# Mutating an antibody Fv against a plant beta-galactosidase

The target is a beta-galactosidase sequence from flowering plants (Mesangiospermae), possibly a single domain of the enzyme: MNTVAPELHLQCDEGHVISKITFASYGTPSGCCQNFSVGNCHASTTLDLVTEACVGKTKCSISVTNDVFGDPCRKVVKDLAVEAECSPPLATKEPLGDM

The starting binder is an antibody Fv: VH: QVQLPESGPRLVKPSETLSLTCSVSGELISDIPRRWTWIRQHPGKGLEWIGNIYRRGVTDYSPSLKTRLTISIDTSKNQFYLRLNSATAADTAVYYCARDSEPGGLYEDLDPEIMVWGQGTTVTVSS VL: DIVMTQSPLSLPVTPGEPASISCRSSQSLVNLNGYIVLDWYLQKPGQSPQLLIYLASNRLSGVPDRFSGSGSGTYFTLKISRVEAEDVGVYYCMQDLQYPFTFGQGTKVEIK

Binder residues are marked HC (heavy chain) or LC (light chain), and unmarked residues belong to the target. Numbering runs sequentially along each chain, without an antibody numbering scheme. All structures and binding effects here are computed, and only experiments could confirm them.

The site is mostly loop. An acidic stretch, with Asp67 on a helix and Asp71 just beyond, leads into a basic stretch holding Arg74, Lys75 and Lys78. At the start, CDR-H2 faces Asp67, while CDR-H3 and the light chain meet the basic stretch. Each mutant is made from, and compared with, the best design so far, called the baseline.

## 1. HC p.Leu106Ile

HC Leu106, in CDR-H3, rests against Pro6 and Asp79 and shares a backbone hydrogen bond with Lys78. Carrying p.Leu106Ile, the binder is predicted to bind about as before, so the baseline stays.

The isoleucine touches Pro6 and Val64. The Asp79 and Lys78 contacts go, as does one between HC Glu108 and Lys75. One hydrophobic side chain seems to serve about as well as the other.

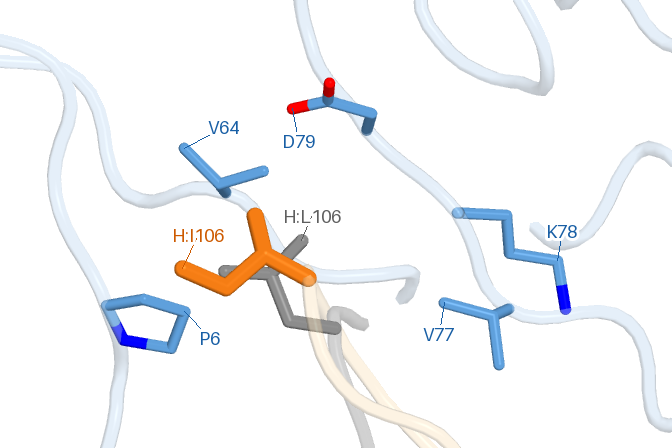
HC p.Leu106Ile near Pro6, Val64, Lys78 and Asp79, with the old side chain gray, the new one orange and target residues blue. Here and below, any dashes link polar atoms that lie close in one sampled model; some don't hold up in repeat predictions, and the text doesn't count them.

## 2. HC p.Arg55Tyr

HC Arg55, in CDR-H2, forms a salt bridge with Asp67. With p.Arg55Tyr, predicted affinity falls, and the mutation is dropped.

The mutant cannot be placed reliably on the target, so there are no new contacts to read. Tyrosine is uncharged, and losing the salt bridge is the likely cost.

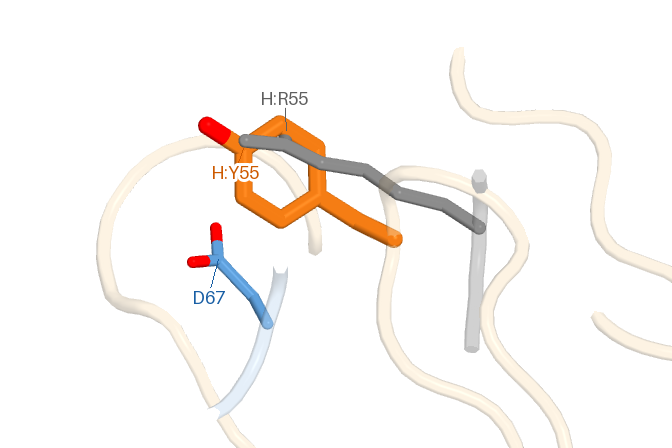
HC p.Arg55Tyr beside Asp67.

## 3. HC p.Arg35Asp and LC p.Leu32Asp

HC Arg35, in CDR-H1, sits near the equally positive Arg74. LC Leu32, in CDR-L1, grazes Asn40, Cys41 and Val76. Modelled binding after both mutations remains comparable, and neither is kept.

HC Asp35 forms a salt bridge with Arg74, LC Asp32 hydrogen-bonds to Asn40, and HC Glu108 leaves Lys75. Turning repulsion into attraction looks helpful, but Arg74 already has acidic partners and may gain little from another. The two mutations could also offset each other.

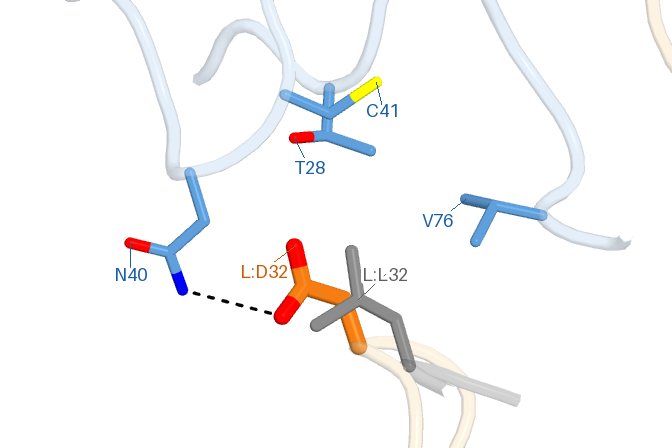
LC p.Leu32Asp with Thr28, Asn40, Cys41 and Val76.

## 4. HC p.Arg56His

HC Arg56, in CDR-H2, lies against Asp67 and Val68. The p.Arg56His mutant is expected to bind as readily as the baseline, which remains in place.

Histidine touches Asp67 and hydrogen-bonds to it, plausibly making up for the lost Val68 contact.

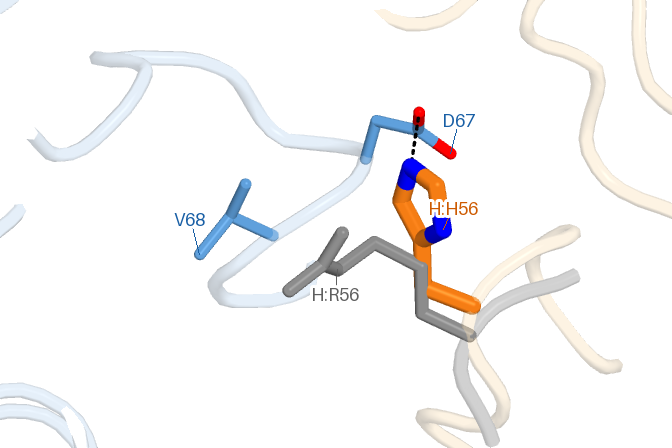
HC p.Arg56His beside Asp67 and Val68.

## 5. LC p.Asn31Tyr

LC Asn31, in CDR-L1, hydrogen-bonds to the backbone of Lys75 and nestles against Lys75 and Val76. Once p.Asn31Tyr is introduced, computed affinity falls, so the asparagine stays.

No dependable bound arrangement emerges. A small amide can reach the target's main chain at close quarters, where a bulky ring probably cannot fit.

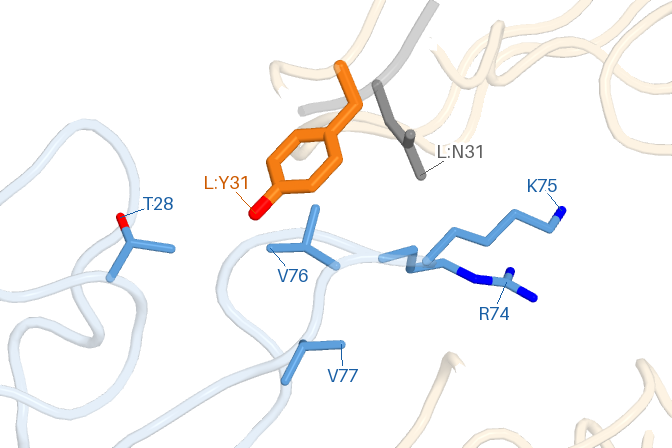
LC p.Asn31Tyr with Thr28, Arg74, Lys75, Val76 and Val77.

## 6. LC p.Leu32Ile

LC Leu32 has only glancing contact with Asn40, Cys41 and Val76. Predicted binding after p.Leu32Ile is comparable, and the baseline is unchanged.

Isoleucine settles against Thr28 and Val76. Taken with mutant 3, this suggests a tolerant position at the interface edge.

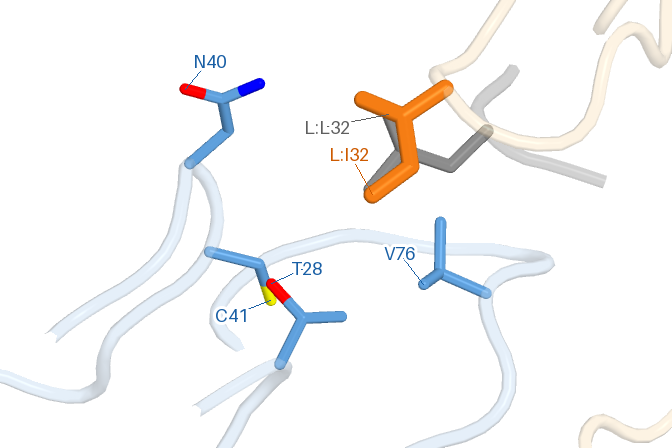
LC p.Leu32Ile with Thr28, Asn40, Cys41 and Val76.

## 7. HC p.Glu113Asp

HC Glu113, in CDR-H3, forms a salt bridge with Arg74. Shortened by p.Glu113Asp, it gives a binder predicted to bind more readily, and this becomes the baseline.

The aspartate has no consistent target contact in this model. Elsewhere, HC Glu102 gains contact and a hydrogen bond with Asn66, and HC Glu108 meets Val77. The benefit may be indirect, with the shorter side chain letting the loop settle differently.

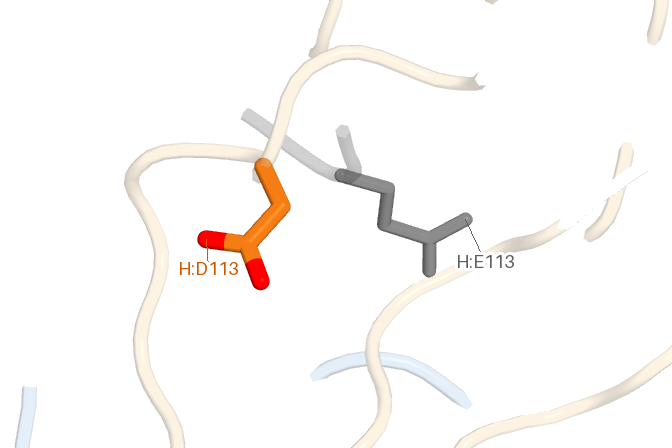
HC p.Glu113Asp, with the old binder laid onto the new pose and no target residue near enough to draw.

## 8. HC p.Arg56Asn

In the new baseline, HC Arg56 touches Asp67 and Val68 and also forms a salt bridge with Asp67. Under p.Arg56Asn, modelled affinity falls, and arginine is retained.

Asparagine hydrogen-bonds only to the Val68 backbone. HC Tyr54 shifts from Asn66 and Asp67 toward Asp71, and HC Glu102 loses its hydrogen bond to Asn66. Since histidine was tolerated earlier, staying in touch with Asp67 may matter more here than a full positive charge.

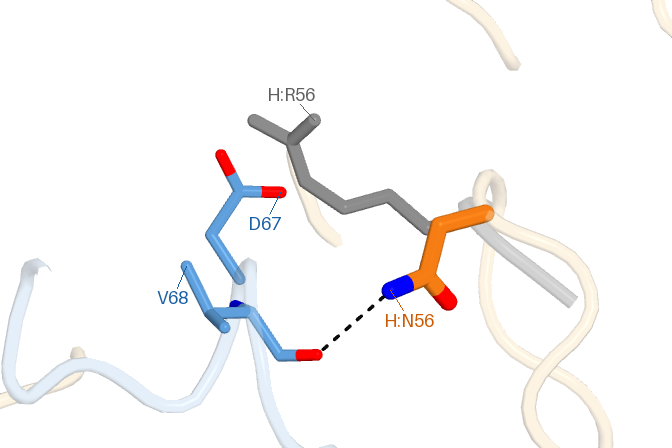
HC p.Arg56Asn near Asp67 and Val68, with the old binder laid onto the new pose.

## 9. HC p.Pro103Gly

HC Pro103, in CDR-H3, merely brushes Thr65. Computed binding after p.Pro103Gly improves, and the mutation is carried forward.

The glycine makes a main-chain hydrogen bond with Lys75, and HC Ser101 gains hydrogen bonds to Arg74 and Lys75. HC Glu102 no longer sits near the like-charged Asp71, though HC Pro33 leaves Asp67 and HC Arg56 loses its salt bridge. Proline restricts the backbone and lacks an amide hydrogen, so glycine probably frees the loop to fit the basic stretch.

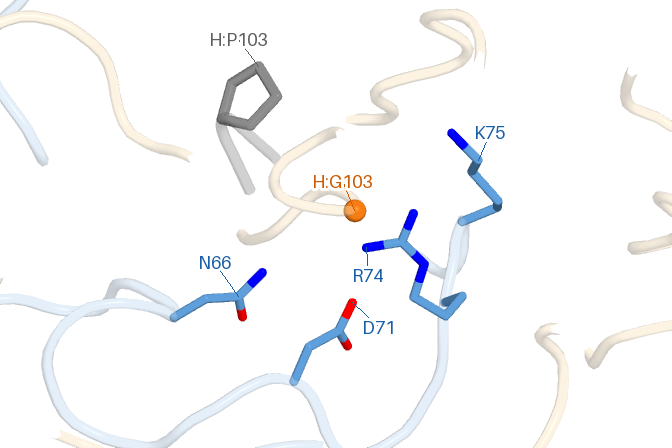
HC p.Pro103Gly with Asn66, Asp71, Arg74 and Lys75, the old binder laid onto the new pose.

## 10. HC p.Leu106Pro

HC Leu106 now contacts Pro6, Val64 and Asp79. With p.Leu106Pro, the binder is predicted to bind as before, and leucine stays.

Proline still reaches Pro6 and Val64. HC Tyr107 joins it at Pro6, while HC Arg56 leaves Val68. Leucine, isoleucine and proline all offer nonpolar surface, which seems to be enough here.

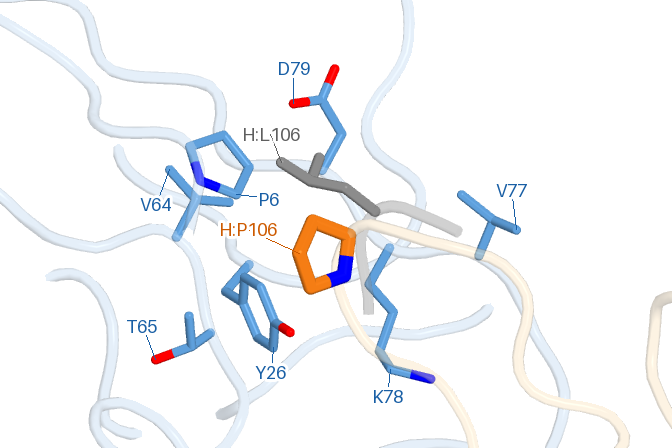
HC p.Leu106Pro with Pro6, Val64, Lys78 and Asp79.

## 11. HC p.Asp111Glu

HC Asp111, in CDR-H3, hydrogen-bonds to Lys75 through its own backbone. When p.Asp111Glu lengthens the side chain, expected affinity holds steady, as does the baseline.

Glutamate makes the same bond. With the charge preserved and the contact made by the main chain, the extra length probably has little to affect.

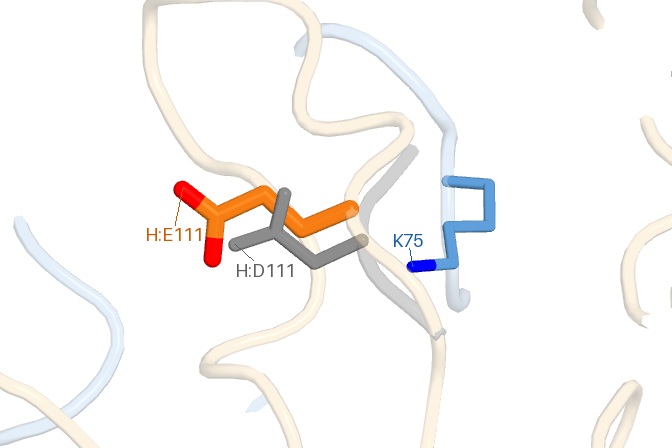
HC p.Asp111Glu beside Lys75.

## 12. HC p.Glu102Leu

HC Glu102, in CDR-H3, lies against Asn66 and hydrogen-bonds to it through both side chain and backbone. Predicted binding after p.Glu102Leu improves, making this mutant the baseline.

Leucine contacts Asn66 and Asp67, and its backbone bonds to Asn66 and Arg74. HC Pro33 returns to Asp67, although HC Ser101 and HC Gly103 lose their bonds to Lys75. An uncharged side chain likely suits this acidic neighbourhood better than a carboxylate does.

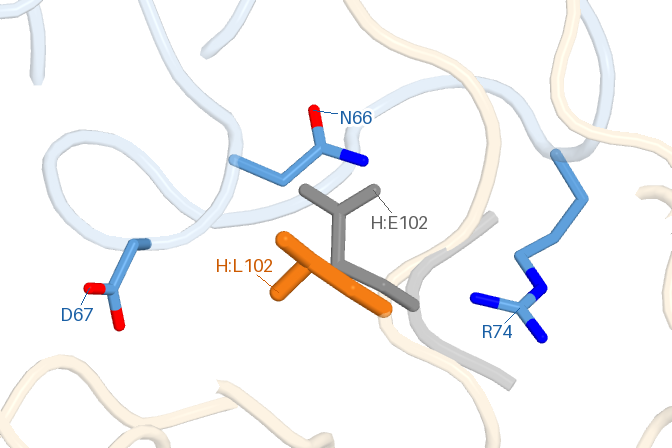
HC p.Glu102Leu with Asn66, Asp67 and Arg74.

## 13. HC p.Leu102Tyr

HC Leu102 sits against Asn66 and Asp67, with backbone bonds to Asn66 and Arg74. The p.Leu102Tyr mutant is computed to bind about as readily and is not adopted.

Tyrosine keeps those contacts and adds hydrogen bonds to Asn66 and Asp67. HC Ser101 and HC Gly103 regain Lys75, but HC Pro33 leaves Asp67 and HC Glu108 leaves Val77. Extra hydrogen bonds need not help, since they replace bonds to water. What leucine and tyrosine share is bulk without charge.

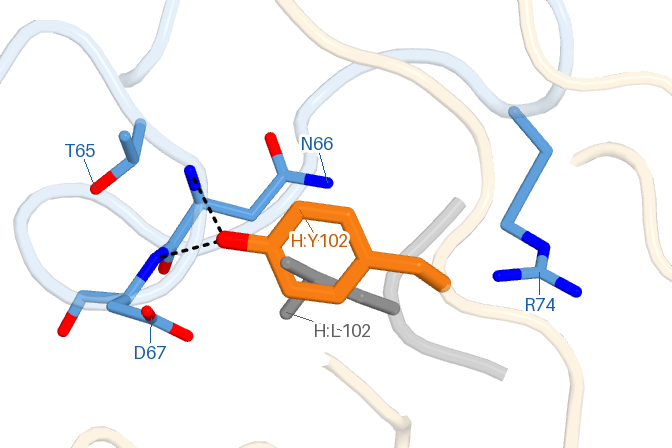
HC p.Leu102Tyr with Thr65, Asn66, Asp67 and Arg74.

## 14. HC p.Gly104Asp and LC p.Leu97Trp

HC Gly104, in CDR-H3, hydrogen-bonds through its backbone to Asn66 and Lys78. LC Leu97, in CDR-L3, only skims Arg74. With both mutations, predicted affinity rises, and both enter the baseline.

HC Asp104 makes a main-chain bond with Asn66, and LC Trp97 lies against Cys73 and Val76. HC Arg35 bonds to the Asp71 backbone, HC Val58 reaches Leu49, and HC Asp109 bonds to Lys75, while HC Leu102 loses Asp67 and its backbone bond to Asn66. Covering nonpolar surface with a large ring is a plausible benefit, but neither mutation is tested alone, so neither can take the credit.

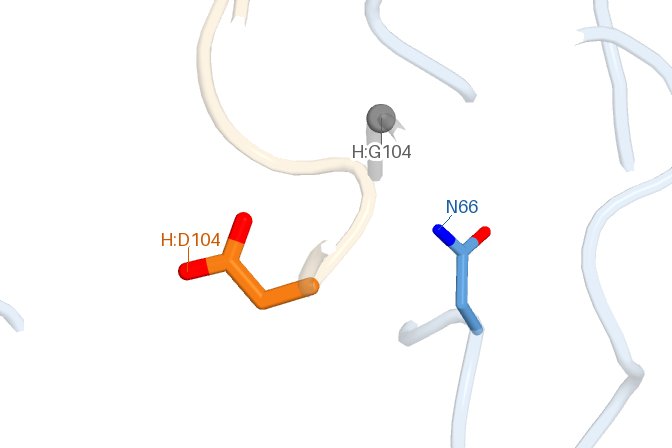
HC p.Gly104Asp near Asn66, with the old binder laid onto the new pose.

## 15. HC p.Tyr107Asn and HC p.Glu108Asp

In CDR-H3, HC Tyr107 now just grazes Val77, and HC Glu108 grazes Lys75 and Val77. Modelled binding after the two mutations remains comparable, and neither is kept.

Both smaller residues only brush Val77. This part of the loop apparently contributes little direct contact.

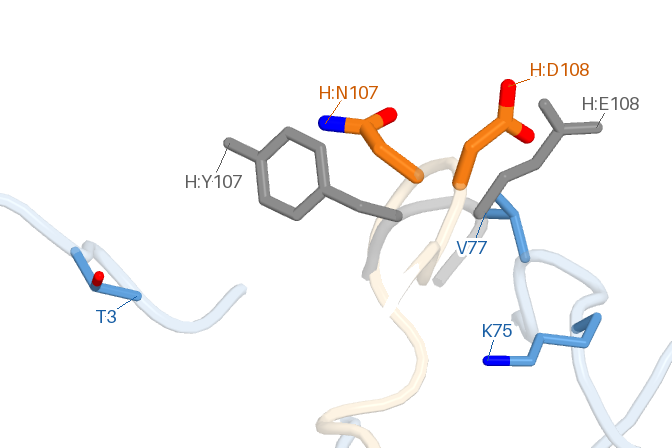
HC p.Tyr107Asn and HC p.Glu108Asp with Thr3, Lys75 and Val77.

## 16. HC p.Leu102Tyr and HC p.Glu108Leu

HC Leu102 rests against Asn66, and HC Glu108 lightly touches Lys75 and Val77. Bearing both mutations, the binder is predicted to bind less readily, so the baseline stands.

HC Tyr102 contacts Asn66 and Asp71, HC Leu108 meets Lys75, and HC Ser101 loses a hydrogen bond to Arg74. Removing an acid near the basic stretch may hurt, which would fit the tolerance of aspartate in mutant 15. However, HC Tyr102 was tolerated only on an earlier baseline, so either mutation could be responsible.

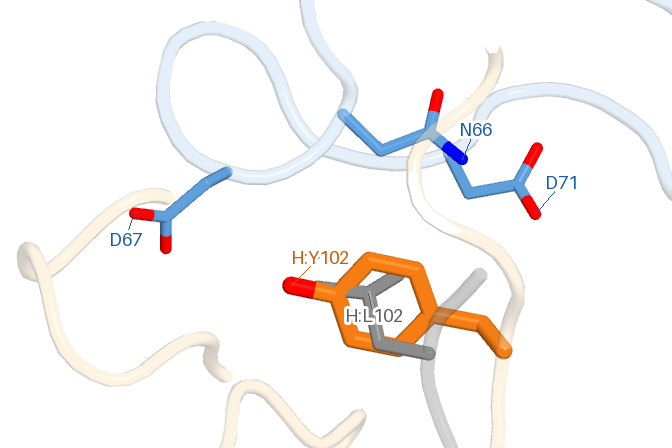
HC p.Leu102Tyr with Asn66, Asp67 and Asp71.

## The resulting design

The best design overall is mutant 14: VH: QVQLPESGPRLVKPSETLSLTCSVSGELISDIPRRWTWIRQHPGKGLEWIGNIYRRGVTDYSPSLKTRLTISIDTSKNQFYLRLNSATAADTAVYYCARDSLGDGLYEDLDPDIMVWGQGTTVTVSS VL: DIVMTQSPLSLPVTPGEPASISCRSSQSLVNLNGYIVLDWYLQKPGQSPQLLIYLASNRLSGVPDRFSGSGSGTYFTLKISRVEAEDVGVYYCMQDWQYPFTFGQGTKVEIK

It carries HC p.Glu102Leu, p.Pro103Gly, p.Gly104Asp and p.Glu113Asp, together with LC p.Leu97Trp. It is predicted to bind far better than the starting Fv, and its interface is modelled with confidence. Here HC Asp113 does reach the target, forming salt bridges with Arg74 and Lys75.

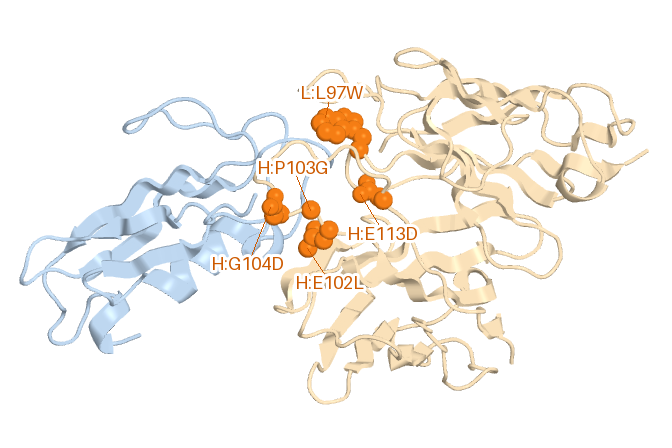
The whole final complex, with the target pale blue, the binder pale orange and side chains that differ from the start as orange spheres.

## What this target wants from a binder

The predictions favor matching each charged stretch. Arg74 is met by acids at HC 100, HC 113 and LC 96, with aspartate preferred over glutamate at HC 113. Asp67 is met by HC Arg55 and by a side chain at HC 56 that can reach it, such as arginine or histidine.

They also favor a CDR-H3 whose backbone can hydrogen-bond to Asn66, Arg74, Lys75 and Lys78, with glycine at HC 103 and a sizeable uncharged residue at HC 102. The small LC Asn31 suits the target backbone near Lys75. HC Asp104 and LC Trp97, the latter covering Cys73 and Val76, are supported only as a pair. HC 106 accepts several nonpolar shapes, and LC 32, HC 107 and HC 111 tolerate the changes tried.

The predictions disfavor tyrosine at HC 55 or LC 31, asparagine at HC 56, glutamate at HC 102, proline at HC 103, and the combination of HC Tyr102 with HC Leu108.